# Tuning a minibinder against a hydrogenase maturation protease

The target is a bacterial hydrogenase maturation protease.

Target sequence: MKVLVGVGNYSGYDDSVGLRVIEHISEKGLDTDFRAVDLSANSLNLFAYLDPSVEALLIVDSARMGKKPGEFLFFAPGQVESRKELAGFSTHEGDLLKVLELARATGAHIPPILFMGIEPESLKNEMGLSKTLEDRIPEYAAAAIGRLRSSFEKPQE

Starting binder: GKKEVKFVIEEGLEIIKKFKKVAKPVYNEEKAKRIDELIEELEKAVDELKEAPGGPPMDPVKVDKLLRKLRKIILELIKVVNEKD

A model of the two together, with the target as the first chain:
Amino acid sequence: MKVLVGVGNYSGYDDSVGLRVIEHISEKGLDTDFRAVDLSANSLNLFAYLDPSVEALLIVDSARMGKKPGEFLFFAPGQVESRKELAGFSTHEGDLLKVLELARATGAHIPPILFMGIEPESLKNEMGLSKTLEDRIPEYAAAAIGRLRSSFEKPQE
Amino acid sequence: GKKEVKFVIEEGLEIIKKFKKVAKPVYNEEKAKRIDELIEELEKAVDELKEAPGGPPMDPVKVDKLLRKLRKIILELIKVVNEKD
């Protein structure tokens, strides 16, 4: 089974983009051959998906990566460490890395994992999503699904 | 380098404490009590992984058993937190 996870905060404006992608997938019935999960900011819940039945796990989040607003990038958990100085990465990704280390230390099975980081236009304490990101939600959903269906062993280009 | 297992587990406890703070229901006493019990079990199991300063390494079989116990406690905690009230 493949799993697509959205993380973020609904009241964080563009920090909600990962959750809005999951919402779009569910509303459009696009999760035909994978499980779409709204994790919100509850990072420990990821631990429940770290078992041999999970073939691949893609995590969608907002991330400041030094790119233009609305652009996105796929990267491995190990690449998050090398990117700390490039951008103020989301605290959600930092917490998820700690959960992954805890899982590894306790003998859990770690499936192939990728992050999909979407560059925010505006982060503020408000419900909603910038028009820049909102207009591209169907594109983000399609990109996430396409990536999840392909092999994670290929490096991101 | 690589972090010691104890340090990784201690950092993980910070995540678990955040989870407790946001997940513990005030209006369901049975669920709240169960969550408290599981966190106490978790903390006790973490303490058992601590070695005496300067002492010999712990038996690998005991370490493996404790790590599997920790994993089971964490999974049960997640299950209980996500149960419908």

Every structure and outcome here is computed rather than measured, with each effect judged by comparing predicted interfaces.

## Variant 1: I15V, K18V, I78V

On the binder's helix 1, I15 rests against target L44, D95, K98 and V99, and K18 forms a salt bridge with target D95. On helix 3, I78 meets target L44 and F47. Is predicted binding impaired by turning all three into valine?

Result: Not at all; it's enhanced, and this variant becomes the baseline.

The binder shifts its pose. V15 and V18 both touch target L44, and V78 meets target N45. Binder F7 gains target E101 and L102, while binder V8 trades the former for the latter. The salt bridges to target D95 and K98 disappear, as does the close approach of binder E11 to the like-charged target E101. Better hydrophobic packing may outweigh the lost bridges, though no single substitution can take the credit.

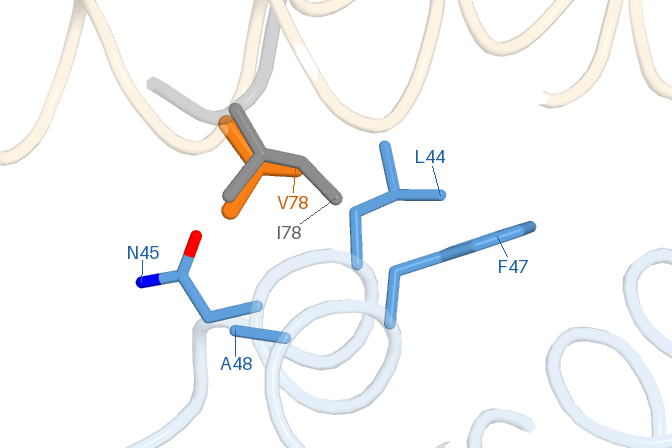
I78V, with the old side chain in gray, the new one in orange, and target L44, N45, F47 and A48 in blue. Only one of the repeated predictions is pictured each time, with dashes for its possible hydrogen bonds; some don't hold up in repeat predictions, and the text doesn't count them.

## Variant 2: F7Y, E11Q, V78A

Binder F7 lies against target E101 and L102, E11 against target L102, and V78 against target N45. Where does this variant belong: stronger binder, weaker binder or no change?

Result: A much weaker binder, as predicted. The baseline stays.

No reliable pose emerges. A new hydroxyl at position 7 could be awkward to bury, and alanine at 78 could leave a gap.

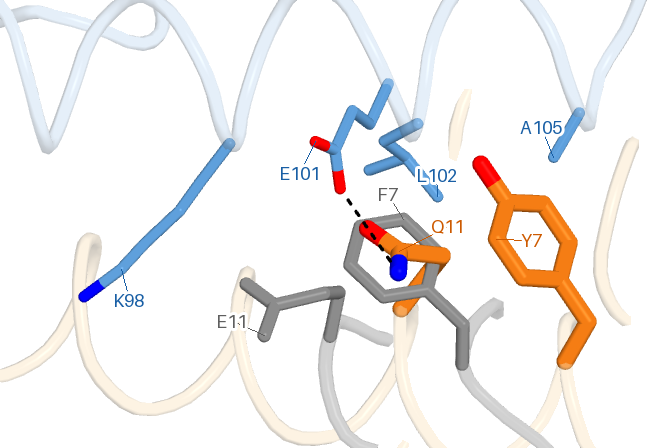
F7Y and E11Q beside target K98, E101, L102 and A105.

## Variant 3: V15P, L70D, R71S

Binder V15 touches target L44. On helix 3, L70 grazes target T106, and R71 lies along target T106, G107 and A108, where a helix turns into a loop. How do these substitutions change predicted affinity?

Result: They probably lower it a great deal, and none is kept.

The binder can't be placed with confidence. Each change has a plausible cost: proline disrupts helices, aspartate puts charge in a hydrophobic position, and serine lacks arginine's reach.

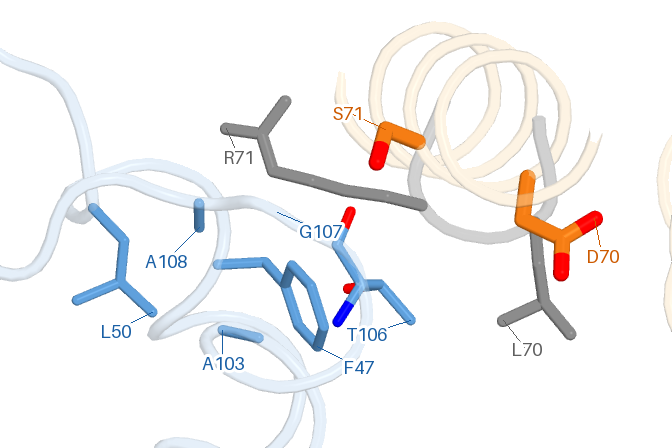
R71S and L70D, laid onto the baseline pose near target F47, T106, G107 and A108.

## Variant 4: F19L, L67N, R68A

Binder F19 contacts target L44. On helix 3, L67 sits against target T106, which binder R68 only brushes. Does this variant enhance predicted binding?

Result: No, it sharply reduces it, so the baseline holds.

The pose is too uncertain to read. Losing the aromatic ring at 19 or making position 67 polar may weaken the packing.

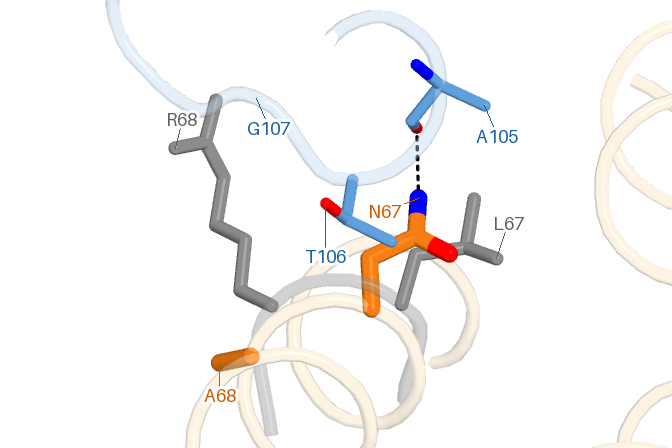
L67N and R68A with target A105, T106 and G107.

## Variant 5: E10D, G12S, L75T

E10 and G12, on the binder's helix 1, have no consistent partner. L75, on helix 3, lightly touches target F47 and A48. Does this variant outperform the baseline in modelled binding?

Result: No, it underperforms and is set aside.

S12 now skims target L102, and T75 keeps only a faint contact with target F47. Small, polar threonine may suit that aromatic ring less well than leucine, although such modest contact changes don't settle the cause.

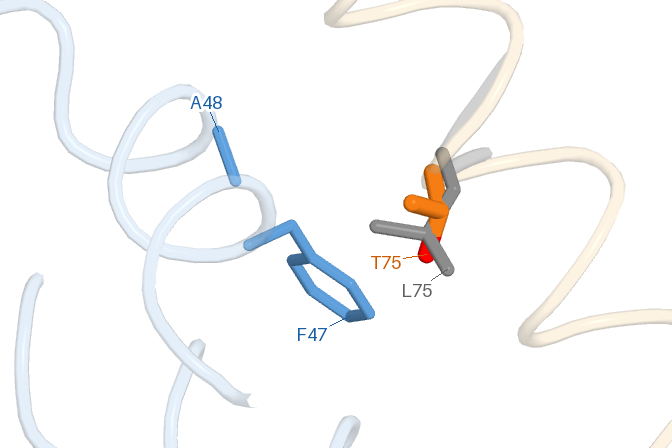
L75T next to target F47 and A48.

## Variant 6: F7E, L67I, R68L

The ring of binder F7 covers target E101 and L102. Binder L67 and, marginally, R68 touch target T106. How does predicted binding shift, if at all?

Result: It shifts far downward. The baseline is unchanged.

There is no dependable pose to inspect. F7E is a natural suspect, since it swaps a hydrophobic ring for a negative charge beside target E101, but the other substitutions may contribute.

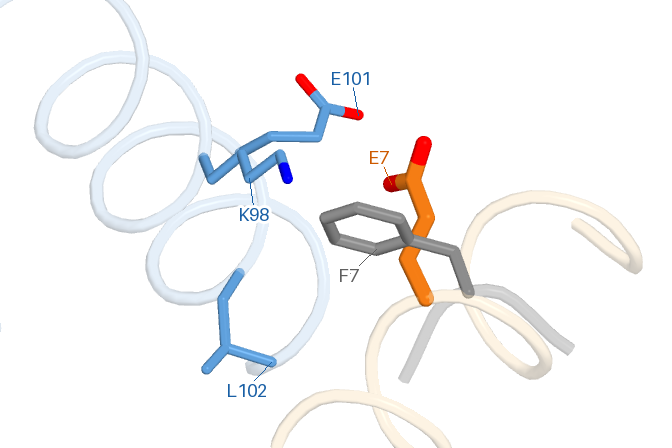
F7E, overlaid on the baseline pose with target K98, E101 and L102.

## Variant 7: L13K, F19Y, R68N

On the binder's helix 1, L13 makes no lasting contact, while F19 leans on target L44. Binder R68 just reaches target T106. Is predicted binding impaired by these substitutions?

Result: No, it's enhanced. All three carry forward into the new baseline.

Y19 still meets target L44, N68 still brushes target T106, and K13 has no regular partner. Binder E4 now comes close to target E101, a like-charge pairing that should be unfavorable. The contacts don't explain the gain.

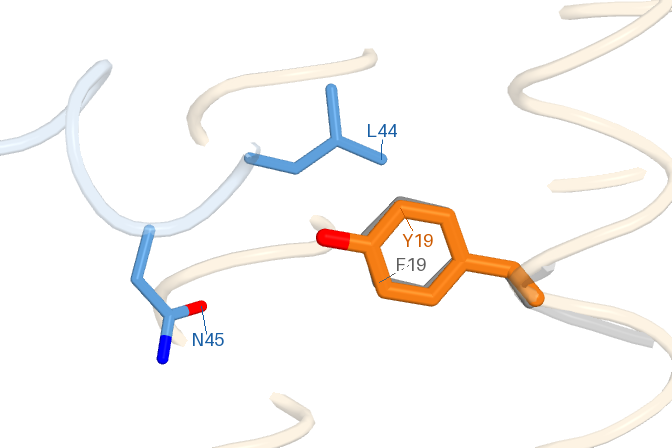
F19Y alongside target L44 and N45.

## Variant 8: E4D, V15N, L67K

Binder E4, early in helix 1, sits near target E101 and touches target A105. V15 meets target L44, and L67 meets target T106. Is this a stronger binder, a weaker one or no different?

Result: The prediction is a far weaker binder, so the baseline remains variant 7.

D4 loses steady contact with the target, while N15 and K67 keep their predecessors' partners. Touching a residue isn't the same as suiting it: polar asparagine and charged lysine probably match these surfaces less well than valine and leucine.

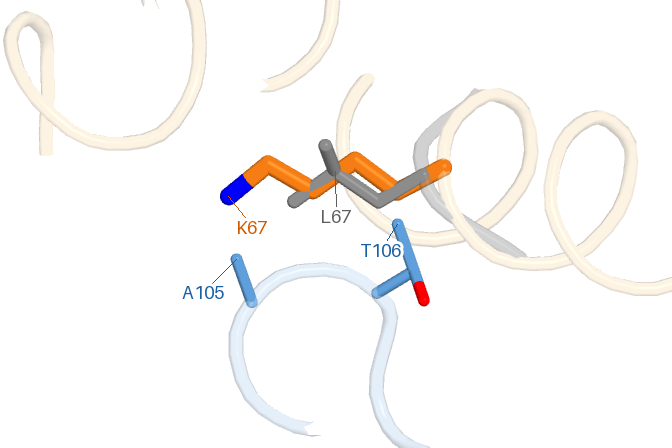
L67K beside target A105 and T106.

## Variant 9: E11R, R71L, L75I

Binder R71 runs along target T106, G107 and A108 and hydrogen-bonds to the backbone of that threonine. Binder E11 touches target L102, and L75 rests on target F47. What do these substitutions do to predicted affinity?

Result: They probably lower it steeply and are dropped.

No convincing pose is found. Leucine's side chain can't make arginine's hydrogen bond, which may matter, as may the charge reversal at 11 or the altered branching at 75.

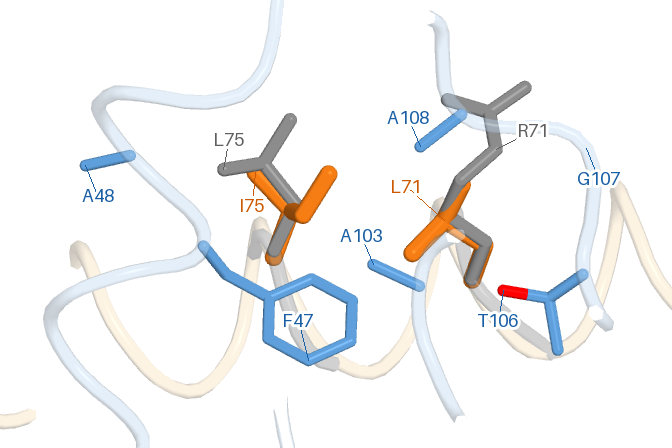
R71L and L75I, placed on the baseline pose near target F47, A48, T106 and A108.

## Variant 10: E11A, K21N, L67M

Binder E11 contacts target L102, and L67 contacts target T106. K21, on helix 1, has no stable partner. Is this variant predicted to bind better than the baseline?

Result: No, they perform about alike, and the baseline stays.

A11 still reaches target L102, and M67 lies against target T106. This suggests that position 11 doesn't need its charge and that methionine is a reasonable hydrophobic stand-in at 67.

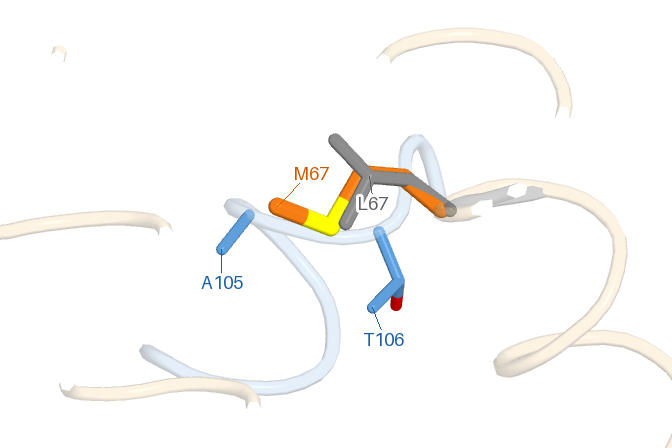
L67M with target A105 and T106.

## Variant 11: R71H, I74L, L75Q

All three sit on the binder's helix 3. R71 hydrogen-bonds to the backbone of target T106, I74 spans target F47 and L102, and L75 also meets target F47. Which way does modelled binding move, if it moves?

Result: Steeply downward. Nothing carries forward.

The binder's placement becomes uncertain. Histidine may be too short to reach the backbone, while reshaping 74 and making 75 polar could disturb the packing around target F47.

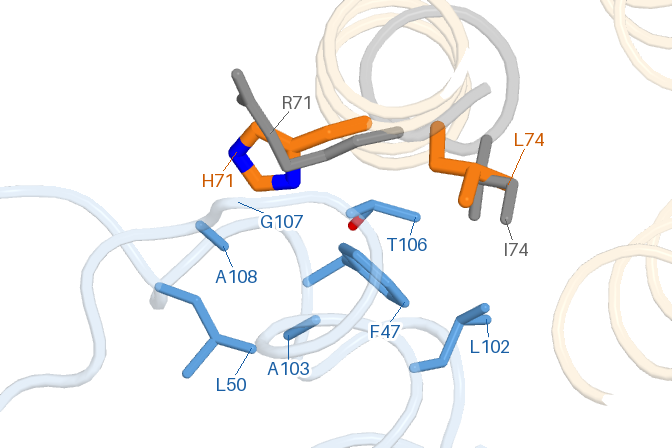
R71H and I74L among target F47, L102, T106, G107 and A108.

## Variant 12: V8Q, R71M, N82S

Binder V8 nestles against target L102 and T106. R71 hydrogen-bonds to the backbone of target T106, and N82, late in helix 3, to target N45. Is predicted binding impaired?

Result: Yes, severely, and the baseline stands.

Without a trustworthy pose, the reasons are inferred. Methionine can't donate arginine's hydrogen bond, serine may fall short of target N45, and glutamine brings a larger, polar group to a hydrophobic spot.

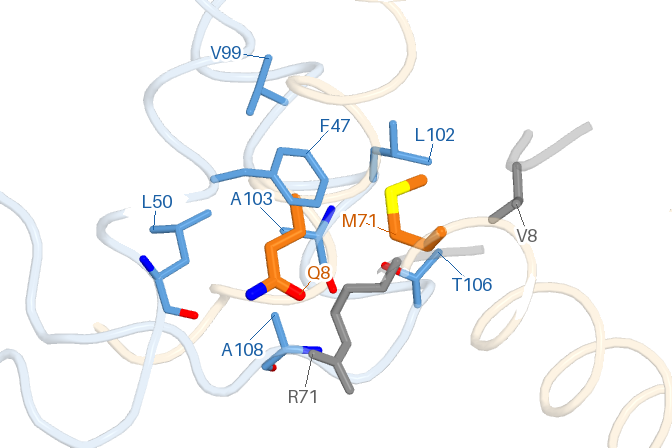
R71M and V8Q, laid onto the baseline pose near target F47, L102, T106 and A108.

## Variant 13: E11W, L67N, L70H

Binder E11 lies against target L102. Binder L67 contacts target T106, which L70 only skims. Does this variant enhance modelled binding?

Result: No, it greatly reduces it and is discarded.

No clear pose emerges. Tryptophan may crowd target L102, and two leucines give way to more polar residues. L67N also appears in variant 4, with a similar outcome, but neither variant isolates it.

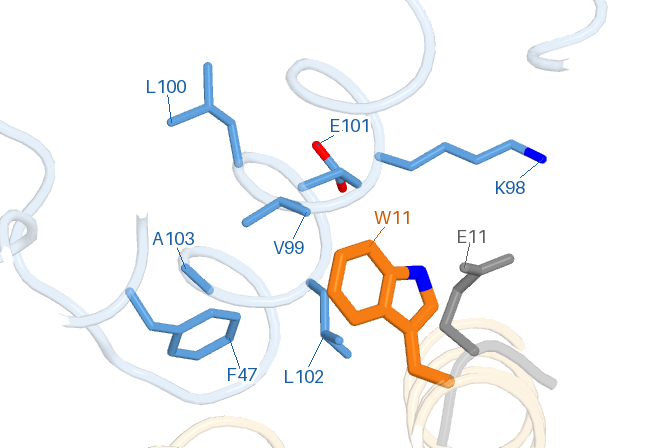
E11W, overlaid on the baseline pose near target K98, E101 and L102.

## Variant 14: L75V, V78S, N82H

Along the binder's helix 3, L75 touches target F47, V78 rests on target N45, and N82 hydrogen-bonds to that same asparagine. Does this variant outperform the baseline in predicted binding?

Result: No, it underperforms by a wide margin and isn't kept.

The modelled complex is unreliable. Smaller side chains at 75 and 78 may loosen the packing, and histidine may not reproduce asparagine's hydrogen-bond geometry.

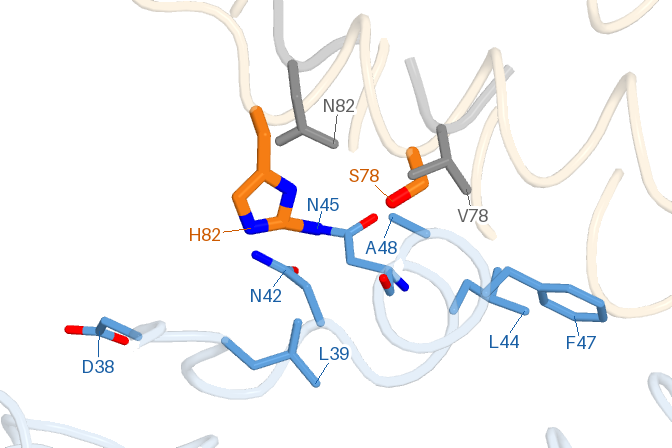
V78S and N82H near target L44, N45, F47 and A48.

## Variant 15: L67M, L75I, N82Q

Binder L67 meets target T106, L75 meets target F47, and N82 makes its hydrogen bond to target N45. How does predicted binding shift with these conservative substitutions, if at all?

Result: It falls a long way, leaving the baseline in place.

M67 and I75 keep their partners, and binder E4 is no longer close to target E101. Q82 touches target N45 but loses the hydrogen bond. Since L67M is tolerated in variant 10, the likelier causes are that lost bond or the changed shape at 75.

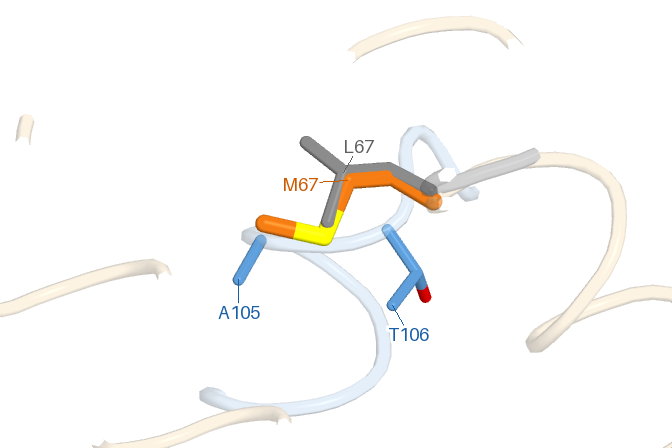
L67M next to target A105 and T106.

## Variant 16: E11A, L67M, K84P

Binder E11 touches target L102, and L67 touches target T106. K84, in the loop after helix 3, has no consistent contact. Stronger binder, weaker binder or no change?

Result: Essentially no change is predicted, so the baseline is retained.

A11 and M67 preserve their contacts, as in variant 10. Proline is probably tolerated at 84 because it lies outside both the helix and the interface.

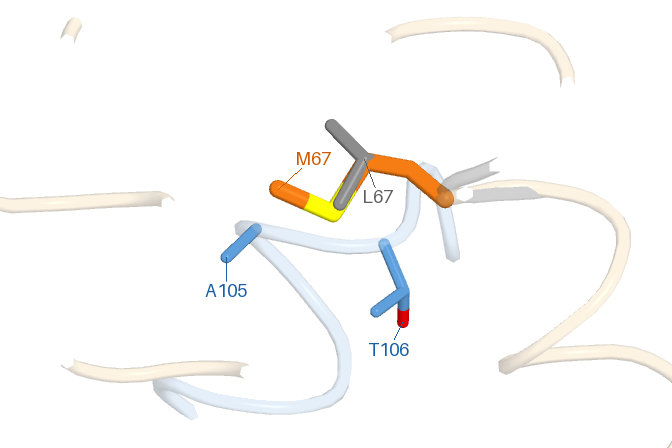
L67M alongside target A105 and T106.

## The final design and what this target favors

The best design is variant 7, which carries L13K, I15V, K18V, F19Y, R68N and I78V. It is predicted to bind far better than the starting binder, and its interface is modelled with confidence.

Final binder: GKKEVKFVIEEGKEVIKVYKKVAKPVYNEEKAKRIDELIEELEKAVDELKEAPGGPPMDPVKVDKLLNKLRKIILELVKVVNEKD

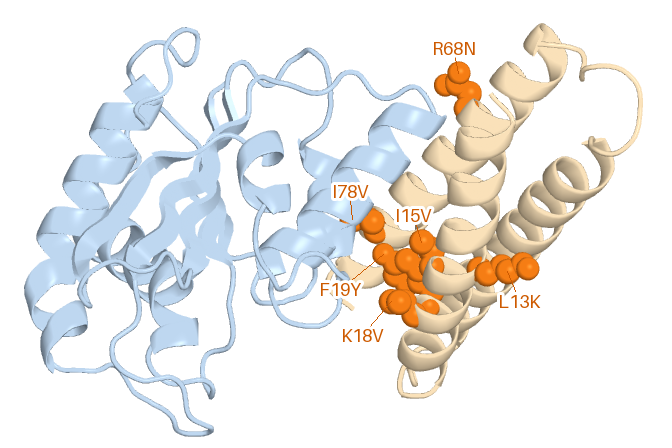
The whole final complex, with the target in pale blue, the binder in pale orange, and side chains that differ from the start as orange spheres.

The predictions favor a largely hydrophobic face built from two binder helices. On helix 1, that means an aromatic F7 and a compact V8 against target L102, with V15, V18 and Y19 gathered around target L44. On helix 3, I74 and L75 cover target F47, V78 meets target N45, and leucine or methionine at 67 rests on target T106.

They also favor keeping two hydrogen bonds: binder R71 to the backbone of target T106, and binder N82 to target N45. Every variant that replaces either residue fares far worse, though always with other substitutions alongside. The starting salt bridges appear dispensable, and position 11 accepts alanine as well as glutamate.

The changes to avoid, judging from these combined substitutions, are polar or charged residues at the hydrophobic positions, proline within helix 1, and side chains smaller than valine at 78. Even conservative swaps at 75 and 82 deserve caution.